Client: What is the target?

Consultant: A Sphingopyxis protein containing a Crp-type helix-turn-helix domain.

Client: Here are the sequences.

Target: MNVVVRCIWDHREDDMSSDVTRLSQWMDHHRTRMELGPLSILIRKLLSHSLLSTDDQQAIAALPHKLRRLQPGESILREGDQAEICPVLLSGFAYRQKVASDGGRQIVALKLPGDALDLQSLYLEKADHDIRMLTTAEMALVPLAAMEQLTIKRPAVARAVLIDILVEASIGREWLLNIGRRNALARLAHLLCELHDRVSDIASEASEYFEIPLTQEQLADLLGLTPVHINRMVRQLEKMGAIGRPSRSLTILNLSELAKISKFSSAYLHRNNVSGV

Starting minibinder: MRRRRRDELLAEMAELLAELEAAGNSDKARVLRSIERFFADDDDDDDDDFYYDENFTIENIRKFLSV

Predicted starting complex, target first:
């Protein structure tokens, strides 16, 4: 089962004005990518919560890297690893997981294009979780030593890295609240709102939607539910008109209704958390 | 293409390394050796999944090292 997150706005009588704005934003992102290279997507992610001078941005863009394509299910980090690379997700989706001693799995984070997947290895010696691909993915592999040198030389970059780690910690707390206190319908609705919000923030290369291939088992592992329970909640949201299931994909149809069901607030995502000085 | 571009970059890094060592810049030379090892890793040569950014050159490395 695939979760389709559509990054499109409702068309209205003034669609021409909305279309021009959307095209202008796309052209600006594309031009920046061509000028700053593949790491421009990481720079944009850091700028969403941090200040970086032009020199800082150019230094990030100049980080040495190799490009790699990965297939669904491939691992890039395993618990216990001493990482030597910091992968940056350029396209596709990934997730963090932990496995309990009885073999049970919990998905503890979703990673989107623009995310650096292992910033904690700059500071912590061994990985405490796995990272796997949800989709075919493209990555820039940056030597961890090079990233470390950049954070030492440039305090604004070190601060942006710290804030990025703190934002992920904030998302982790919200997921804990979701599993611990929200009912099953609200858990699913909240996740869909969060995914829509985060994917919309990273809108890429003329694409108006993203397809996130989350199986019922993966949704269950993420939301602390069973696959049967997930299926019932999906049917319920569909009956309410909040989602659709064309071609076995889960598509968001009414974001406002999902937000109402979950009482979703995006404050924990800390977008536009920009300190002046 | 992949091996040729890597070999060209490695050759340019070797020239830069000699320049840094002659200037006594041991800290930047150490960082450059780490970068050189990263690009020289032979595990990537036979994997179609790895490729180079065609716009990444020795000038990017010079900017990163501030040289």
């Amino acid at each position: 089962m695939n979760v389709v997150v559509r990054c499109i706005w409702d068309h209205r009588e003034d669609d021409m004005s909305s279309d021009v704005t959307r095209l202008s934003q796309w052209m600006d992102h594309h031009r920046t990518r061509m000028e700053l290279g593949p790491l421009s997507i990481l720079i944009r992610k850091l700028l969403s919560h941090s200040l970086l001078s032009t020199d800082d941005q150019q230094a990030i863009a100049a980080l040495p890297h190799k490009l790699r394509r990965l297939q669904p299910g491939e691992s890039i980090l395993r618990e216990g690893d001493q990482a030597e690379i910091c992968p940056v997700l350029l396209s596709g989706f990934a997730y963090r997981q932990k496995v309990a001693s009885d073999g049970g799995r919990q998905i503890v984070a979703l990673k989107l294009p623009g995310d650096a997947l292992d910033l904690q290895s700059l500071y912590l010696e061994k990985a405490d979780h796995d990272i796997r691909m949800l989709t075919t993915a493209e990555m820039a592999l940056v030597p961890l030593a090079a990233m470390e040198q950049l954070t030492i030389k440039r305090p604004a970059v070190a601060r942006a890295v710290l804030i990025d780690i703190l934002v992920e910690a904030s998302i982790g707390r919200e997921w804990l609240l979701n599993i611990g206190r929200r009912n099953a319908l609200a858990r699913l609705a909240h996740l869909l709102c969060e995914l829509h919000d985060r994917v919309s923030d990273i809108a890429s290369e003329a694409s108006e939607y993203f397809e996130i291939p989350l199986t019922q088992e993966q949704l269950a592992d993420l939301l602390g539910l069973t696959p049967v329970h997930i299926n019932r909640m999906v049917r319920q949201l569909e009956k309410m008109g909040a989602i659709g299931r064309p071609s076995r994909s889960l598509t968001i149809l009414n974001l406002s209704e999902l937000a109402k069901i979950s009482k979703f607030s995006s404050a924990y995502l800390h977008r536009n958390n920009v300190s002046g000085v | 293409m992949r091996r040729r571009r890597r070999d060209e970059l490695l050759a340019e890094m070797a020239e830069l390394l000699a320049e840094l060592e002659a200037a006594g810049n041991s800290d930047k030379a150490r960082v450059l050796r780490s970068i050189e090892r990263f690009f020289a890793d032979d595990d990537d040569d036979d994997d179609d999944d790895f490729y180079y950014d065609e716009n990444f050159t020795i000038e990017n490395i010079r900017k990163f090292l501030s040289v």

Where is the site?

Consultant: It spans the target's Ala62 to Arg69, running from helix through loop into strand, and neighbors including Ile85, Leu141, Pro143 and Leu150. Every structure and binding outcome here is computed, not measured.

Client: The first step swaps binder phenylalanine 56 to tyrosine. It rests against target Leu63, Pro64 and His65.

Consultant: Predicted affinity is much higher, so this becomes the best design so far. Tyr56 keeps those contacts and hydrogen-bonds to the target's Ala62 backbone. Its added hydroxyl probably anchors an already well-seated ring.

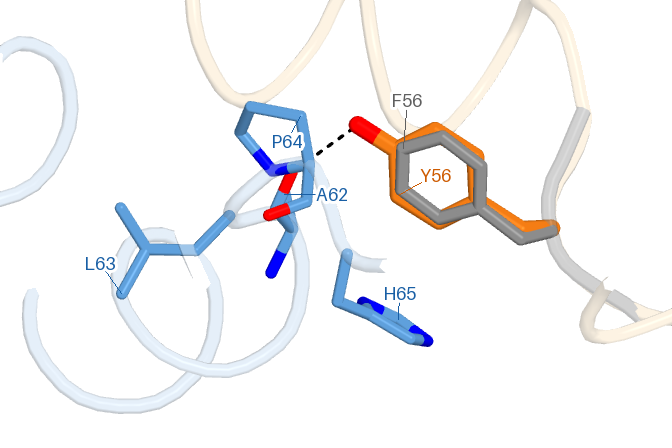
Phenylalanine 56 to tyrosine beside target Ala62 to His65, with the old side chain gray, the new orange and the target blue. In every panel, a dashed line is a polar contact in that particular model; only those that persist from model to model count as bonds in the text.

Client: What about binder valine 31 to phenylalanine with aspartate 49 to phenylalanine? Val31 touches target Gln149; Asp49 pairs backbones with target Arg69, near the like-charged Glu74.

Consultant: The pair is predicted to be neutral and is not kept. Phe31 adds target Ala145 and Ala146, while Phe49 trades the backbone bond for packing on Arg68. Gains and losses may cancel.

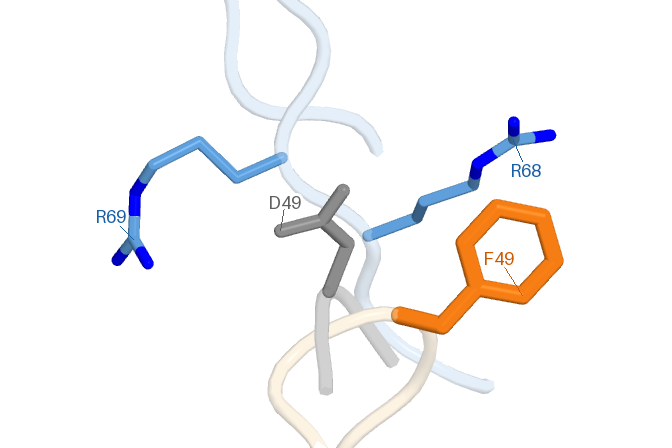
Aspartate 49 to phenylalanine, with target Arg68 and Arg69.

Client: And binder leucine 65 to tyrosine? It grazes target Lys153.

Consultant: That is predicted to be very harmful. Tyr65 finds no lasting contact, and binder Phe64 loses target Pro64. The larger ring may disturb the binder's third helix.

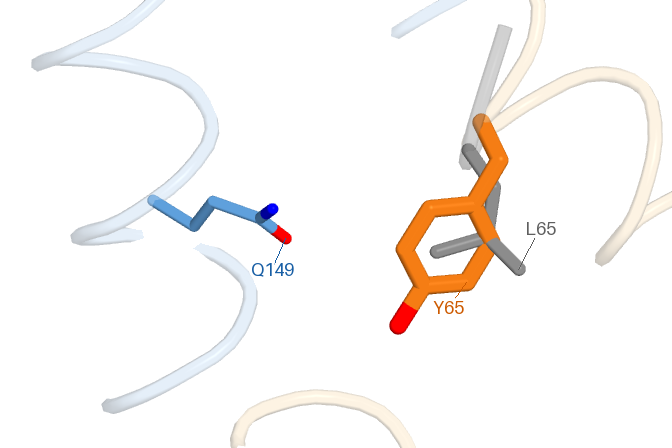
Leucine 65 to tyrosine, with target Gln149.

Client: Next come binder isoleucine 35 to leucine and phenylalanine 39 to leucine. Both lie against target Pro64, and Phe39 also meets Lys66.

Consultant: Predicted affinity is far lower, and the binder cannot be placed reliably. Side-chain shape probably matters beyond hydrophobicity, though either swap could be responsible.

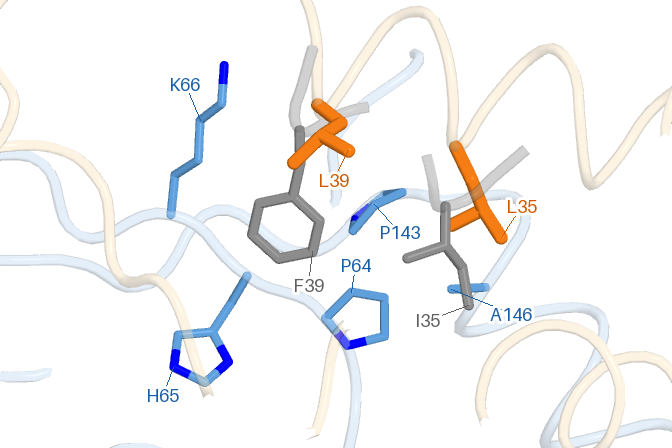
Isoleucine 35 and phenylalanine 39 to leucine, with target Pro64, His65 and Lys66.

Client: How about binder aspartate 48 to glutamate, in the loop with no lasting target contact?

Consultant: It is predicted to be harmless, but is not adopted. Glu48 keeps the charge and also stays clear of the target.

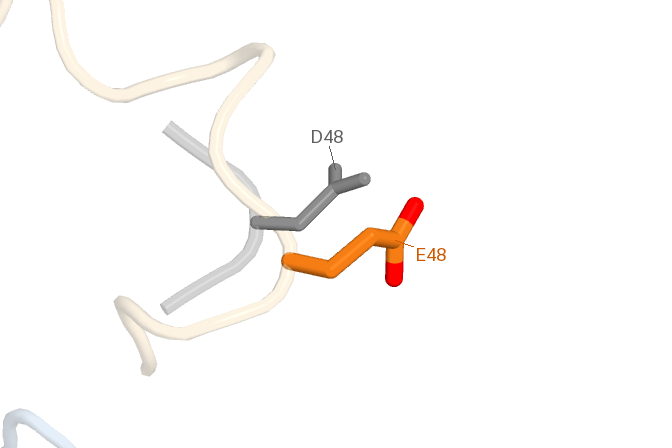
Aspartate 48 to glutamate, with no target residue close enough to draw.

Client: Consider binder lysine 28 to tryptophan with phenylalanine 38 to valine. Lys28 brushes target Lys153. Phe38 contacts target Pro64, His65, Lys66, Ile85 and Pro143.

Consultant: Together they are predicted to be strongly deleterious. Trp28 lies on target Gln149 and Lys153. Val38 retains a backbone bond to Lys66 but packs against only Ile85 and Pro143. Losing the ring's reach is a plausible cause, though it is not isolated.

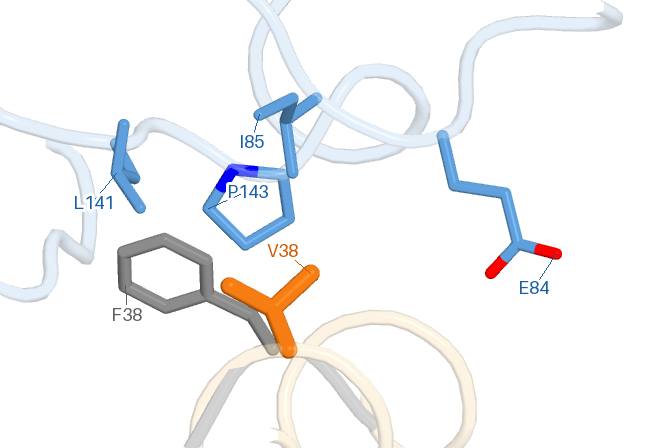
Phenylalanine 38 to valine near target Ile85 and Pro143, with the old binder overlaid on the new pose.

Client: What of binder phenylalanine 50 to glycine? It sits on target Arg68 and Leu141.

Consultant: Predicted affinity is lower. Gly50 only skims target Leu67, and binder Asp49 loses its backbone bond to Arg69. The ring probably both covers the target and steadies the loop.

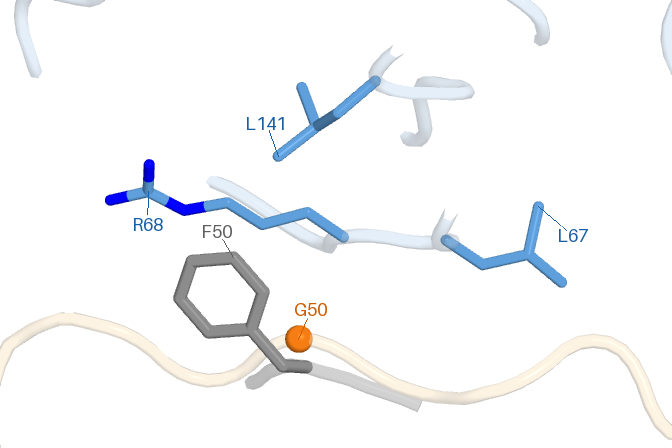
Phenylalanine 50 to glycine, with target Leu67, Arg68 and Leu141.

Client: And binder phenylalanine 64 to leucine? It spans target Ala62, Leu63, Pro64, Ala146 and Leu150.

Consultant: This swap is predicted to be harmful. Leu64 contacts target Ala146, Gln149 and Leu150 but releases Ala62 to Pro64. It seems too small to bridge both sides of this hydrophobic patch.

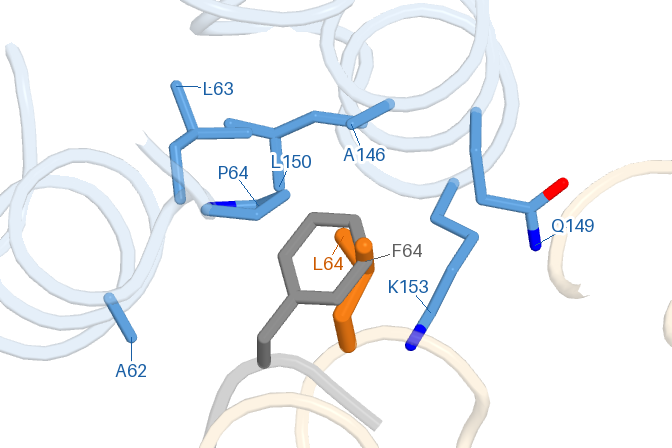
Phenylalanine 64 to leucine, with target Ala62 to Pro64, Ala146 and Leu150.

Client: Now binder tyrosine 52 to arginine. It leans on target Lys66.

Consultant: Predicted affinity is much lower, with no dependable binding arrangement. A positive charge beside that lysine may be unfavorable.

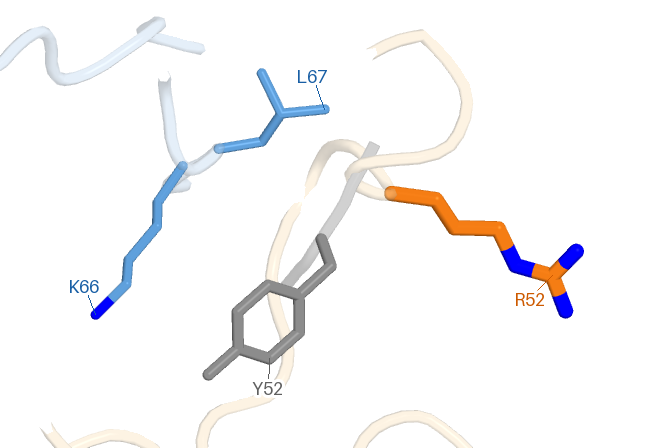
Tyrosine 52 to arginine near target Lys66 and Leu67, with the variant overlaid on the earlier pose.

Client: Suppose binder aspartate 48 to glutamate accompanies tyrosine 52 to proline. Asp48 has no regular partner, and Tyr52 touches target Lys66.

Consultant: The pair is predicted to be beneficial and is carried forward. Glu48 remains free, Pro52 grazes target Leu67, and binder Asp53 gains packing on His65. Since Glu48 alone is predicted to be neutral, proline is the likelier contributor, perhaps by stiffening the loop.

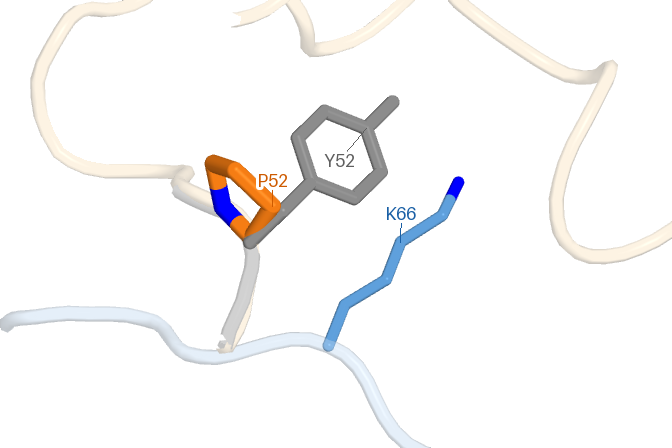
Tyrosine 52 to proline, with target Lys66.

Client: What about binder methionine 1 to serine with aspartate 47 to asparagine? Neither consistently touches the target.

Consultant: Predicted affinity is higher, and both join the best design so far. Neither new residue settles on the target, so contacts do not explain the gain.

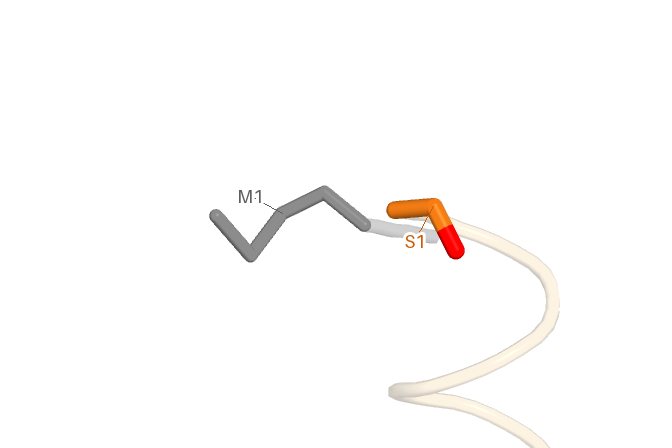
Methionine 1 to serine, with no target residue close enough to draw.

Client: Take binder aspartate 49 to phenylalanine with asparagine 55 to glutamate. Asp49 pairs with target Arg69; Asn55 has no stable contact.

Consultant: This step is predicted to be very deleterious. Glu55 stays off the target. Phe49 now pairs backbones with target Leu67, replacing binder Tyr51, and binder Phe50 loses Arg68 and Leu141. The loop appears to slip along the strand.

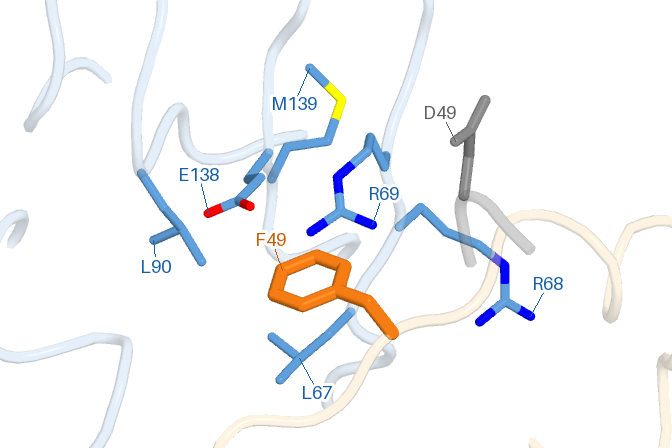
Aspartate 49 to phenylalanine near target Leu67 to Arg69 and Glu138, with the old binder overlaid on the new pose.

Client: And binder valine 31 to phenylalanine with phenylalanine 50 to glycine? Val31 meets target Gln149, and Phe50 covers Arg68 and Leu141.

Consultant: Lower affinity is predicted. Phe31 again adds target Ala145 and Ala146, but Gly50 makes only glancing contacts and the backbone bond to Arg69 disappears. The extra packing apparently cannot replace the missing ring.

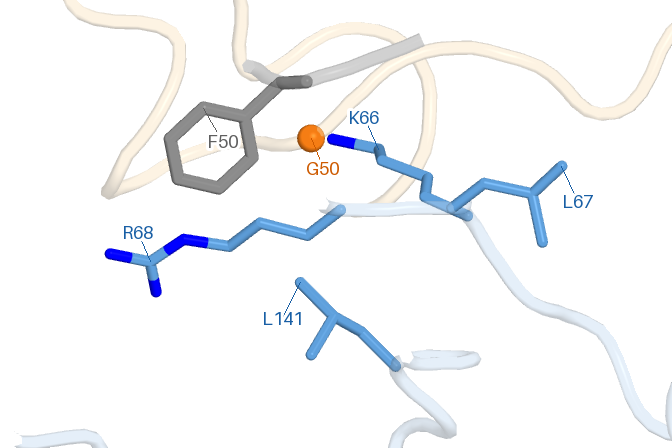
Phenylalanine 50 to glycine, with target Lys66 to Arg68 and Leu141.

Client: What if binder valine 31 to phenylalanine and aspartate 49 to phenylalanine go into the current design? The old residues still meet target Gln149 and Arg69, respectively.

Consultant: Here the pair is predicted to be very harmful. Phe31 gains the same alanines and Phe49 keeps the Arg69 bond, so contacts offer no explanation. The contrast with the earlier result suggests that the surrounding binder sequence matters.

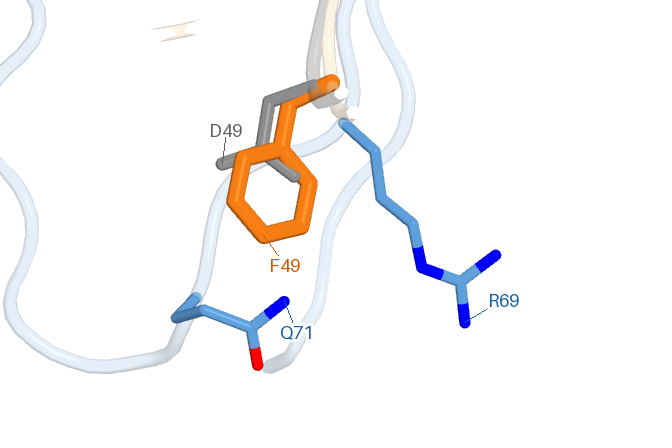
Aspartate 49 to phenylalanine, with target Arg69 and Gln71.

Client: How about binder aspartate 49 to phenylalanine with proline 52 to glutamine? Asp49 pairs with target Arg69, and Pro52 brushes Leu67.

Consultant: Predicted affinity is far lower. Phe49 holds on to target Arg69, while Gln52 has no lasting contact. The loop may loosen without proline, but the swaps cannot be separated.

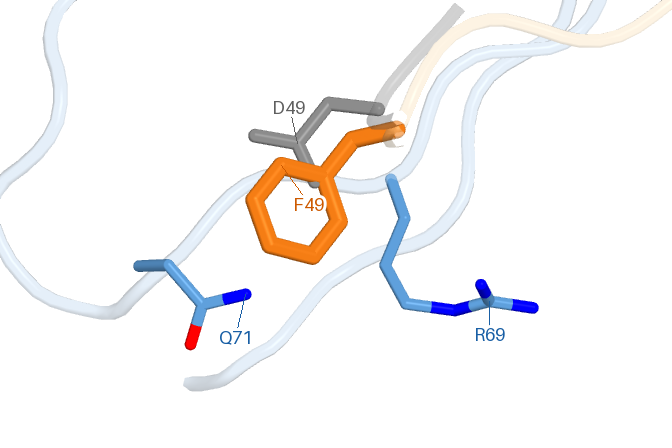
Aspartate 49 to phenylalanine beside target Arg69 and Gln71.

Client: Which design is best overall?

Consultant: The one carrying Ser1, Asn47, Glu48, Pro52 and Tyr56. Its modelled interface is confident, and its predicted affinity is far higher than the start's.

Final sequence: SRRRRRDELLAEMAELLAELEAAGNSDKARVLRSIERFFADDDDDDNEDFYPDENYTIENIRKFLSV

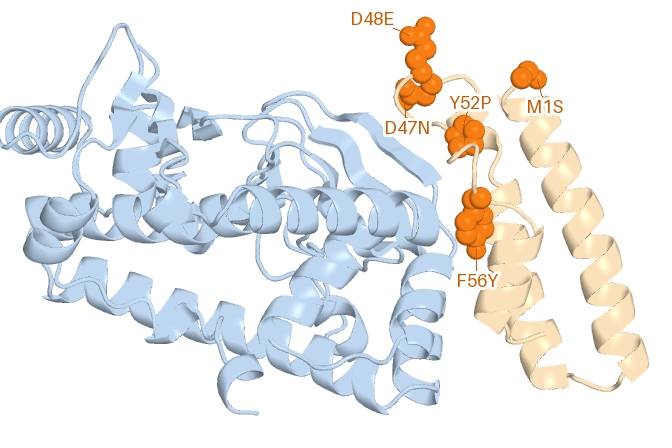
The final complex, with the target pale blue, the binder pale orange and changed side chains as orange spheres.

Client: So what does this target want?

Consultant: The predictions favor aromatic and hydrophobic cover around target Pro64: binder Ile35, Phe38, Phe39 and Phe64, plus Tyr56 with its bond to the target's Ala62 backbone. Along the target's strand, they favor binder Asp49 and Tyr51 pairing backbones with Arg69 and Leu67, and Phe50 covering Arg68 and Leu141. Proline suits binder position 52, next to Asp53, which hydrogen-bonds to target His65.

They disfavor shrinking the binder's interface phenylalanines, arginine at 52 and tyrosine at 65. Phenylalanine at 31 or 49, seen only in paired swaps, brings no predicted gain even where it adds contacts.